Reading the interface of an antibody Fv bound to a recombinase domain

The starting design is an antibody Fv that sits across a loop of its target, a recombinase domain-containing protein from Alphaproteobacteria. All structures and binding effects here come from computer modelling, with nothing measured.

Target: MPLKKSYVALTWTRPVPWAGFDRLSSDINAAAKQSRTIRYQRDLIRQYVREVHGVLEKEVALLELAPDRATPESLKILENLVRECSSQATFLSVDFTAAQGWRPQPALRQGIPIERCLALAPDPLLMDGKLFDPQAHFRAWRQNEKAHAQSRPKHRQAILKALVGQEGLSWPKKADLLNAQDLRTHGGKPWTADNLRKFLAVPDKDGS

Starting design: VH: EVQLVESGGGLVQPGGSLRLSCAASGFTSGSSVAHWVRQAPGKGLEWVAAIRTNKGETYYADSVKGRFTISADTSKNTAYLQMNSLRAEDTAVYYCSRTDVLTGVEVWGQGTLVTVSS VL: DIQMTQSPSSLSASVGDRVTITCRASQDIYGEFAWYQQKPGKAPKLLIYSADNLASGVPSRFSGSRSGTDFTLTISSLQPEDFATYYCQQKWKLPRTFGQGTKVEIK

Folding the sequences together gives this model.
């Protein structure tokens, strides 16, 4: 009797806090709805496993919280997967190094024996009747990050303008004023007395 | 049937260099990890280096880092170990092994002797 | 680095004896563990992979077991061709590490 080869899917992405994306569901299907990057990986890995007539034993989604080191939480998740899954299972990931320069999350390199890992090429994939091209996807990602970074001077001017005439308020009350007008930090977070004080202590890059 | 044949061993003076080869035959999987493991005369086994052959990701033991370089040529189905700045404690039989990532099959060569002596 | 402590360092036994060799990992390595046999002048031969799986072509008198970080190789009825040195290896992390070896001599 032939036994089908067992696989485990490891998907991952980076947070985008200024766009409200800093949490990821532990359920793979919910995570895929939160992130097209996760959905692409899930679907590519599922397609690969079908093509090779394997069994997909488990699917996991990870959010990279520390881009240059593994977190204890991520390592624990991977160690539990090795313990729970078949000793013969191969762990599949997608290699974004060429397309985006995203090296695999450090936890993947540290948490899974190297003989049990295989990284798939990030080939284009038909999703929702339209071709998802990972190079185009990450180009748009980089363009959005650049545009967001370029908005920093305009954002600073909006915050300064909102505080004109409010110099007598305490730091907490200045923060409350900004939050009440839905003026957030550049990263998309509510103001606090501490982060506002630090923000205003930084000189303007244009010399103002 | 996969077979591994190591070559390139010999006698070399301290500070010298050697390049070991590990040629695979009868194996066509693109996804494997090659290891070099050495055994000093009368001693146990010591892991030296590893490479993921299709990606070129390399790993080294601290005792050889900076002196040895592992590489692979997928077109020749061969892994290499370039050994520079050799020391007497590098004297050993050097074994090559390969593990197929998909099948888990592990194969060893018969080893090649490296002697570092003045 | 993960240390593998193997015992005994050597033993003598008669044909037909039941022989056990133990190996302890310095930290949890789960089932990422192998046993090897090495005869004089030969490369190591894989006996047991994933702690308790018999490698292809290995006689059924060999078996492996795991309890936590303790691993055991058992030869149920020692044969003359089982004269060899036995090594354990952890496959969980790099650097890969081996036990010091157990030399089995047959009387």
């Amino acid at each position: 009797m032939p036994l089908k080869k067992s696989y485990v899917a490891l998907t991952w992405t980076r947070p985008v806090p200024w766009a409200g994306f800093d949490r990821l569901s532990s359920d793979i299907n919910a995570a895929a709805k939160q992130s097209r990057t996760i959905r692409y990986q899930r679907d590519l890995i599922r397609q690969y496993v079908r093509e090779v007539h394997g069994v997909l034993e488990k699917e996991v989604a990870l959010l990279e919280l520390a881009p240059d080191r593994a977190t204890p939480e991520s390592l624990k998740i991977l160690e539990n997967l090795v313990r729970e899954c078949s000793s013969q299972a191969t762990f599949l990931s997608v290699d974004f190094t060429a397309a985006q320069g995203w090296r695999p999350q450090p936890a993947l390199r540290q948490g899974i024996p190297i003989e049990r890992c295989l990284a798939l090429a990030p080939d284009p994939l038909l999703m929702d009747g339209k071709l998802f091209d990972p190079q185009a996807h990450f180009r748009a990602w980089r363009q959005n990050e650049k545009a967001h970074a370029q908005s920093r001077p305009k954002h600073r001017q909006a915050i300064l303008k909102a505080l004109v005439g409010q110099e007598g308020l305490s730091w907490p009350k200045k923060a409350d004023l900004l939050n009440a007008q839905d003026l957030r930090t550049h990263g998309g977070k509510p103001w606090t007395a501490d982060n506002l004080r630090k923000f205003l202590a930084v000189p303007d890059k244009d010399g103002s | 049937e996969v077979q591994l044949v190591e070559s390139g061993g010999g006698l070399v003076q301290p500070g010298g260099s050697l390049r070991l080869s590990c040629a695979a035959s009868g194996f066509t999987s693109g996804s494997s990890v090659a290891h070099w493991v050495r055994q000093a005369p009368g001693k146990g086994l010591e892991w030296v280096a590893a490479i993921r052959t299709n990606k070129g990701e390399t790993y080294y033991a601290d005792s050889v880092k900076g002196r040895f370089t592992i590489s692979a040529d997928t077109s020749k189905n061969t892994a290499y170990l370039q050994m520079n700045s050799l020391r007497a404690e590098d004297t050993a039989v050097y074994y090559c092994s390969r593990t197929d990532v998909l099948t888990g099959v592990e194969v060893w060569g018969q080893g090649t002797l490296v002697t570092v002596s003045s | 680095d993960i240390q593998m402590t193997q015992s005994p360092s050597s033993l003598s036994a008669s044909v037909g004896d039941r022989v056990t060799i133990t190996c302890r990992a310095s930290q949890d390595i789960y089932g990422e563990f192998a046993w090897y046999q090495q005869k004089p002048g030969k490369a190591p031969k894989l006996l047991i992979y994933s702690a308790d799986n018999l490698a292809s072509g290995v006689p059924s008198r060999f078996s492996g077991s795991r309890s936590g970080t303790d691993f055991t190789l058992t030869i149920s009825s020692l044969q003359p061709e089982d004269f060899a040195t036995y090594y354990c290896q952890q496959k969980w992390k790099l650097p890969r590490t081996f036990g010091q070896g157990t030399k089995v001599e047959i009387k």

Numbering runs sequentially along each chain. Binder residues are marked VH or VL, and unmarked residues are the target's.

The loop from P113 to R116 lies between the two antibody chains. Its I114 rests against VH V33, VH Y59 and VL L94, while E115 takes a hydrogen bond from VH H35 and a salt bridge from VL R96. To one side, CDR-H3 makes backbone hydrogen bonds to K5 and T90. To the other, VL Y30 and VL W92 lean on the helix carrying E79, V82 and R83. Each variant is compared with the baseline, the best design so far.

Is VH R52->K with VL E32->D deleterious to predicted binding? Yes, severely. The arginine hydrogen-bonds to the backbone of I114 and C117, whereas lysine reaches only C117. Aspartate keeps the glutamate's contact with P113 and salt bridge to R116. Nearby, VL W92 loses E79 and VL Y30 gains V82. Such modest shifts do not explain so large a drop.

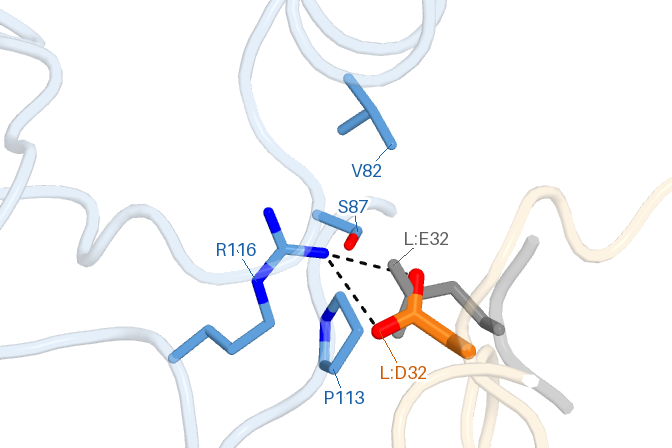
VL E32->D near target V82, S87, P113 and R116, with the old side chain gray, the new one orange and target residues blue. Only one of the repeated predictions is pictured each time, with dashes for its possible hydrogen bonds; the description keeps to bonds found in a majority of the models.

Does combining VH K55->R, VL Y49->F and VL L94->R improve predicted binding, or is it a liability? It's a major liability, and the model cannot place the Fv reliably. In the baseline, VH K55 pairs with D95 and VL Y49 grazes Q88. Those two substitutions are conservative, so suspicion falls on the third, which puts a charge where leucine covers the nonpolar I114.

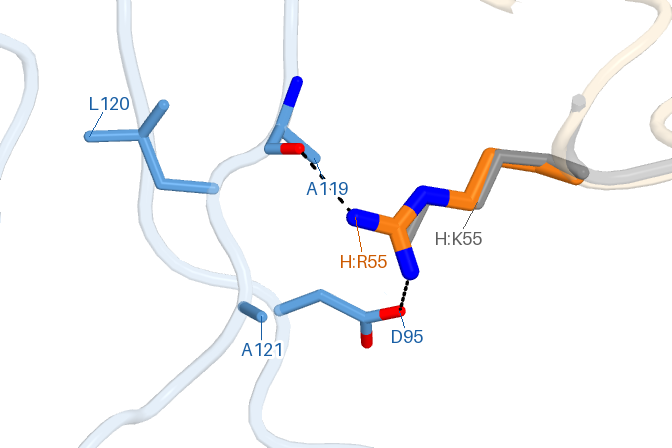
VH K55->R near target D95, A119, L120 and A121.

Is VH R52->T with VH L102->D bad news? Yes, predicted binding suffers. Threonine gives up the arginine's backbone bonds and finds no lasting partner. Aspartate keeps the backbone bond to K5 and adds hydrogen bonds to Y7 and Y48. Extra hydrogen bonds need not pay, perhaps because a carboxylate must shed water to make them.

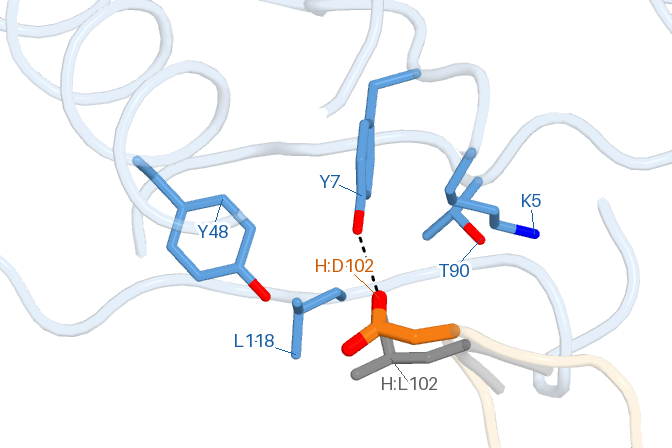
VH L102->D near target K5, Y7, Y48, T90 and L118.

Does the variant with VH A50->K, VH R52->K and VH Y59->L weaken or strengthen the modelled association? It weakens it greatly, leaving no trustworthy pose. All three original residues meet I114: the alanine lightly, the arginine through the backbone, the tyrosine with its ring. A long, charged lysine in the alanine's place may crowd that site.

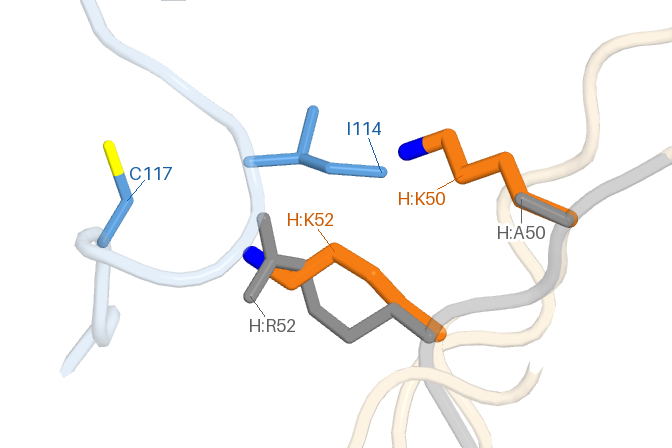
VH R52->K and VH A50->K near target I114 and C117, with the variant laid onto the earlier design's pose.

How is predicted binding affected by VH H35->Y with VL E32->S? Very negatively, and the docking becomes uncertain. The histidine bonds to E115 and the glutamate pairs with R116, so adjacent charges on the loop are disturbed together. Tyrosine may be too large for the first job, and serine has no charge for the second.

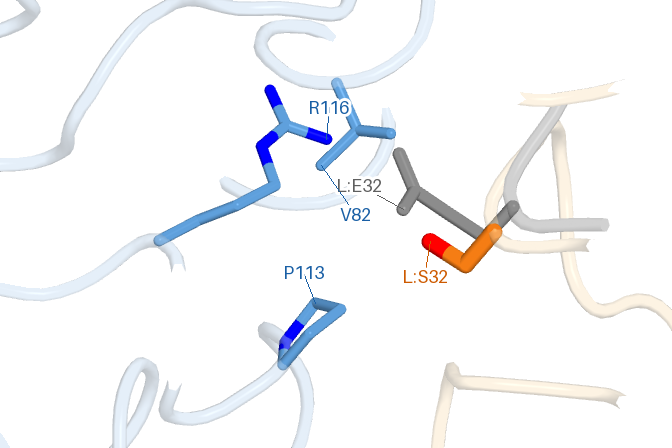
VL E32->S near target V82, P113 and R116.

Which direction does predicted binding move with VH R52->I, VL S50->H and VL W92->Q? Nowhere; it stays about flat. Isoleucine trades the arginine's backbone bonds for nonpolar contact with I114, and histidine settles against S87, which serine only brushes. Glutamine loses the tryptophan's hold on E79 and V82, but keeps P113 and bonds to the G111 backbone. VH Y59 also gains a hydrogen bond to R109. Gains may offset losses, but in this company neither the arginine nor the tryptophan is indispensable.

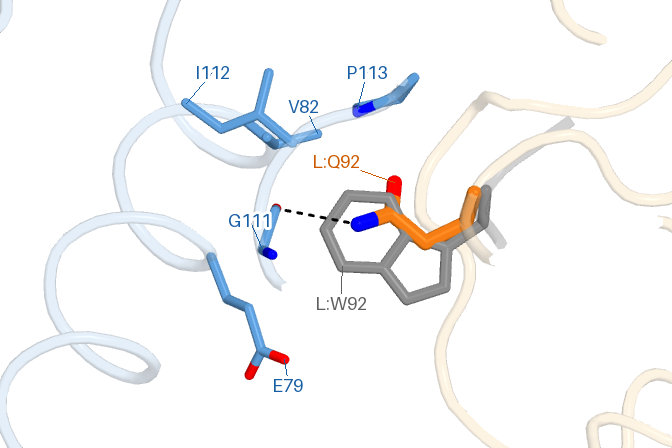
VL W92->Q near target E79, V82, G111, I112 and P113.

Are VH V33->R, VL Y30->L and VL L94->R together deleterious to predicted binding? Yes, heavily, and no dependable complex emerges. The valine and leucine both flank I114, which two arginines probably suit poorly. Yet the variant also removes the tyrosine that bonds to E79 and lies against R83, so blame cannot be assigned.

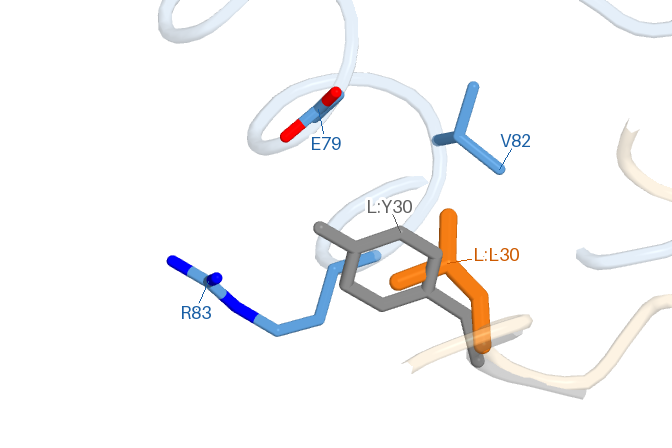
VL Y30->L near target E79, V82 and R83, with the variant laid onto the earlier design's pose.

Do VH S31->G, VH L102->Y and VL Y30->H improve predicted binding, or are they a liability? They are a serious liability, with the placement left in doubt. The serine only skims L118, but the leucine's backbone holds K5 and the tyrosine holds the helix. An aromatic ring may fit badly near K5, and the shorter histidine may serve E79 less well.

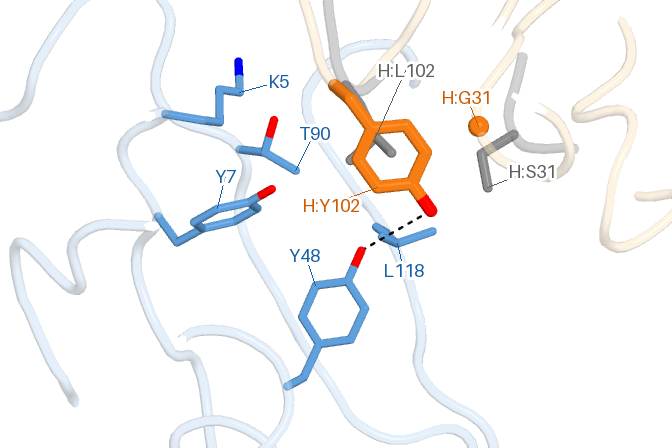
VH L102->Y and VH S31->G near target K5, Y7, Y48, T90 and L118.

Is VL E32->Y with VL W92->L bad news? No, it's neutral news: predicted binding hardly changes. Tyrosine forfeits the R116 salt bridge but spreads over V82, S87 and P113, while leucine keeps only P113 of the tryptophan's partners. Hydrogen bonds to K5 and Q110 disappear, and VL S50 forms one to S87. One ring seems to take over some of the surface the other vacates.

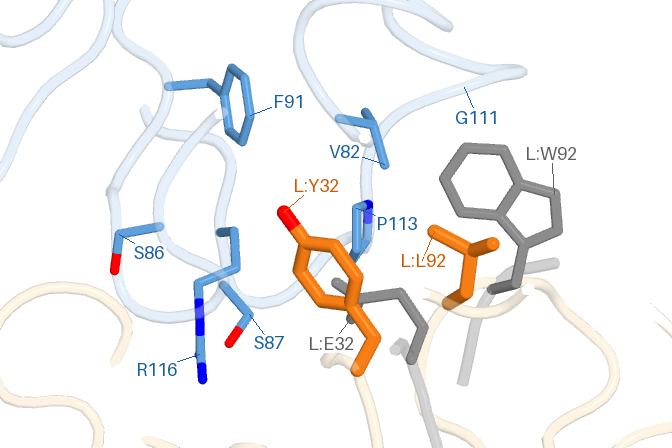
VL E32->Y and VL W92->L near target V82, S86, S87, F91, G111, P113 and R116.

Does the variant with VH A50->V, VL S50->H and VL W92->T weaken or strengthen the modelled association? It weakens it sharply, and the pose is unreliable. The same histidine was tolerated earlier, which points toward the other substitutions. Valine may overfill the alanine's space beside I114, or threonine may be too short to replace tryptophan against P113.

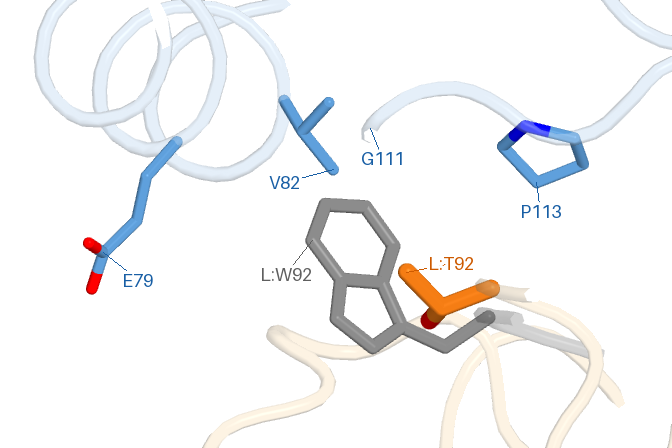
VL W92->T near target E79, V82, G111 and P113.

How is predicted binding affected by VH K55->Y with VH L102->M? Negatively. Tyrosine exchanges the D95 salt bridge for a hydrogen bond and lies against D95 and A119. Methionine keeps the backbone bond to K5 and extends to Y48. The added surface may not make up for the lost charge pair.

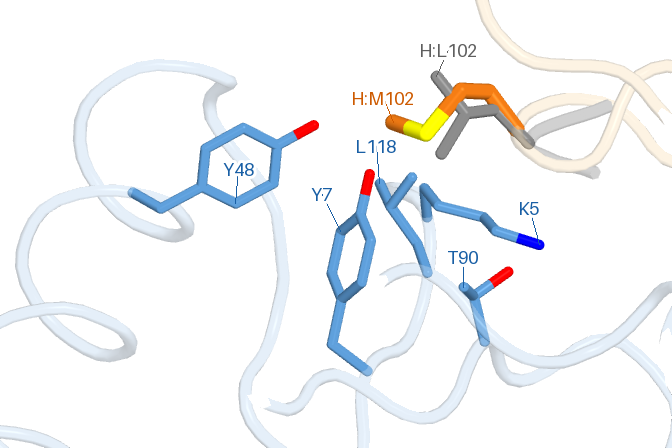
VH L102->M near target K5, Y7, Y48, T90 and L118.

Which direction does predicted binding move with VL W92->N and VL R96->Y? Steeply downward, with no convincing pose. The variant gives up both the broad ring over E79, V82 and P113 and the arginine that pairs with E115. Asparagine, like threonine, may lack reach, though the two substitutions cannot be separated.

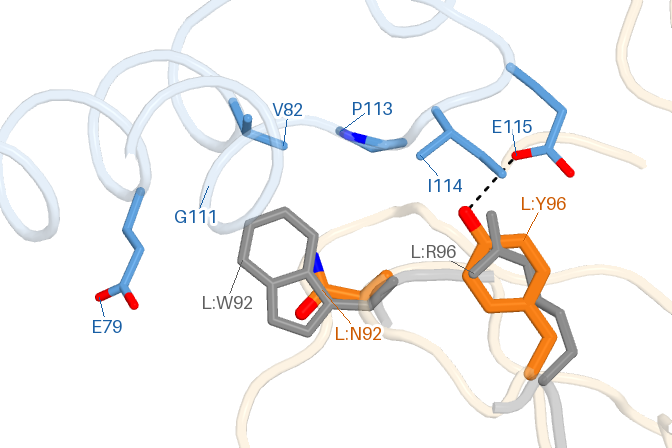
VL W92->N and VL R96->Y near target E79, V82, G111, P113, I114 and E115.

Is VH R52->L with VL L94->P deleterious to predicted binding? Yes, markedly; the model settles on no clear arrangement. Both original residues engage I114. Since isoleucine was tolerated at VH 52, proline is the likelier culprit, as it shortens the side chain and constrains the CDR-L3 backbone.

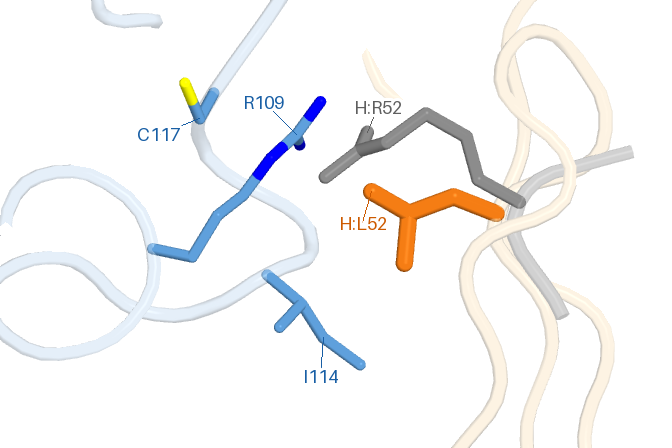
VH R52->L near target R109, I114 and C117.

Does VH R52->N with VH L102->I improve predicted binding, or is it a liability? It improves binding in the model. Asparagine drops the arginine's backbone bonds and only brushes I114 and C117, but nearby VH N54 now meets L118 and bonds to the A119 backbone, and VH Y59 reaches R109. Isoleucine keeps the backbone bond to K5 and adds close contact with K5 and T90. Perhaps the smaller residue lets CDR-H2 settle while the branched one fits more snugly. Both substitutions enter the baseline.

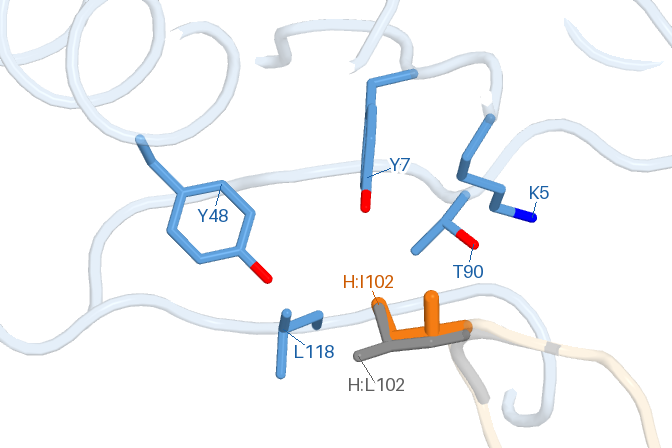
VH L102->I near target K5, Y7, Y48, T90 and L118.

Is VH E57->M with VL E32->Y bad news? Yes, predicted binding falls. In this baseline the glutamates form salt bridges to R109 and R116, respectively. Methionine merely rests against R109, and tyrosine against V82 and P113. VL K93 gains a salt bridge to E79, but VH Y59 leaves R109. Losing both arginine pairings at once may cost more than the new contacts return.

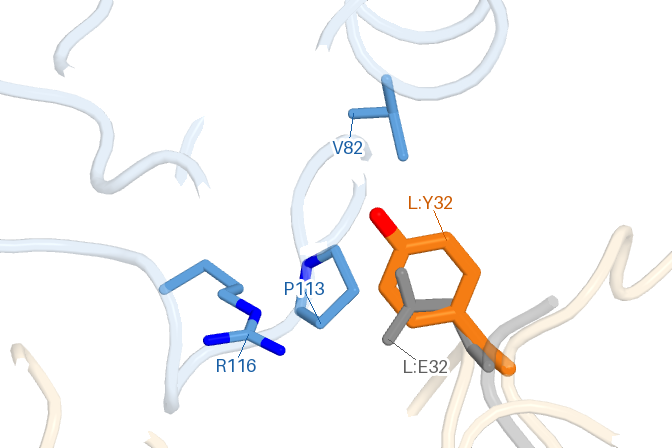
VL E32->Y near target V82, P113 and R116.

Does the variant with VH E57->M, VH G104->L and VL R96->F weaken or strengthen the modelled association? It strengthens it. Methionine again trades the R109 salt bridge for side-chain packing. Leucine reaches Q88 and R116 from a position where glycine had no lasting contact. Phenylalanine surrenders the E115 salt bridge but covers both I114 and E115. That glutamate gains a hydrogen bond from VH T99, although it also sits near the like-charged VH E106. Better filling around the loop plausibly outweighs the lost charge pairs, but no substitution can claim the gain alone. All three join the baseline.

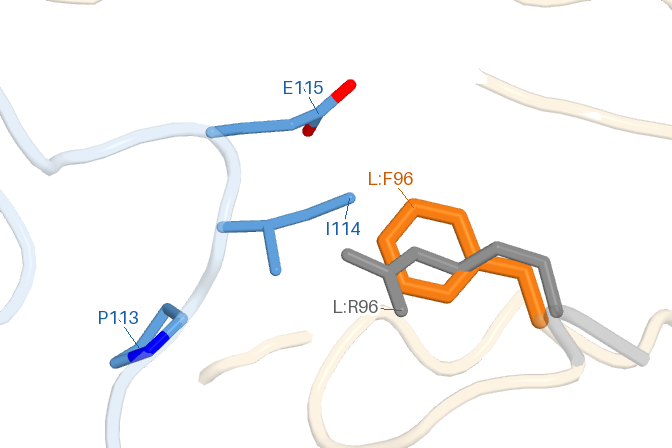
VL R96->F near target P113, I114 and E115.

How is predicted binding affected by VH V105->A with VL E32->Y? It isn't, really. Neither valine nor alanine holds the target. Tyrosine loses the salt bridge but lies against V82, S87, P113 and R116, apparently an even exchange, while VH I102 shifts from T90 to L118. The baseline stands.

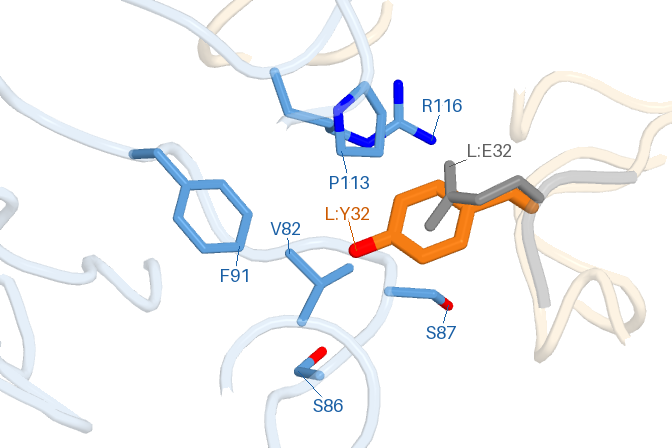
VL E32->Y near target V82, S86, S87, F91, P113 and R116.

The best design therefore carries VH R52->N, VH E57->M, VH L102->I, VH G104->L and VL R96->F. Its interface is modelled with confidence, and it is predicted to bind far better than the start.

Final design: VH: EVQLVESGGGLVQPGGSLRLSCAASGFTSGSSVAHWVRQAPGKGLEWVAAINTNKGMTYYADSVKGRFTISADTSKNTAYLQMNSLRAEDTAVYYCSRTDVITLVEVWGQGTLVTVSS VL: DIQMTQSPSSLSASVGDRVTITCRASQDIYGEFAWYQQKPGKAPKLLIYSADNLASGVPSRFSGSRSGTDFTLTISSLQPEDFATYYCQQKWKLPFTFGQGTKVEIK

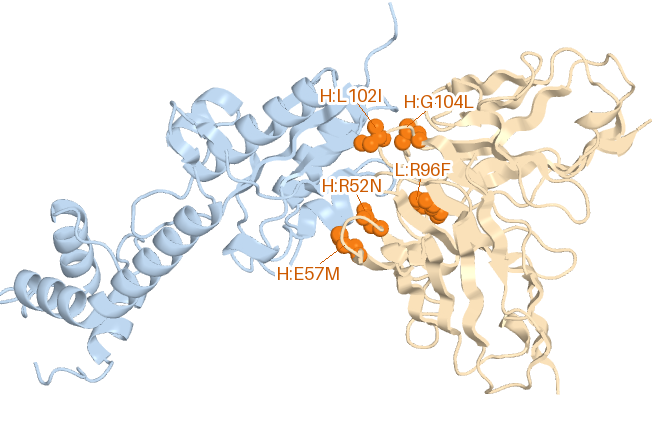
The whole final complex, with the target pale blue, the binder pale orange and side chains that differ from the start as orange spheres.

So what does this target want? The predictions favor enclosing its P113 to R116 loop. Around I114 they favor nonpolar and aromatic side chains at VH V33, VH Y59, VL L94 and VL F96, while E115 keeps polar partners in VH H35, VH T99 and, in the final design, a salt bridge from VL K91. CDR-H3 holds K5 and T90 through its backbone, with aliphatic bulk at VH I102 and VH L104. CDR-H2 does well with asparagine at VH 52 and a lysine at VH 55 facing D95. Over P113 and the helix, the predictions favor keeping VL Y30, glutamate or tyrosine at VL 32, and tryptophan at VL 92, where glutamine and leucine also pass in some combinations.

Since substitutions always came in groups, the warnings are tentative. The predictions disfavor new positive charges beside I114, anything larger than alanine at VH 50, proline at VL 94, short polar residues at VL 92, and aspartate, tyrosine or methionine at VH 102.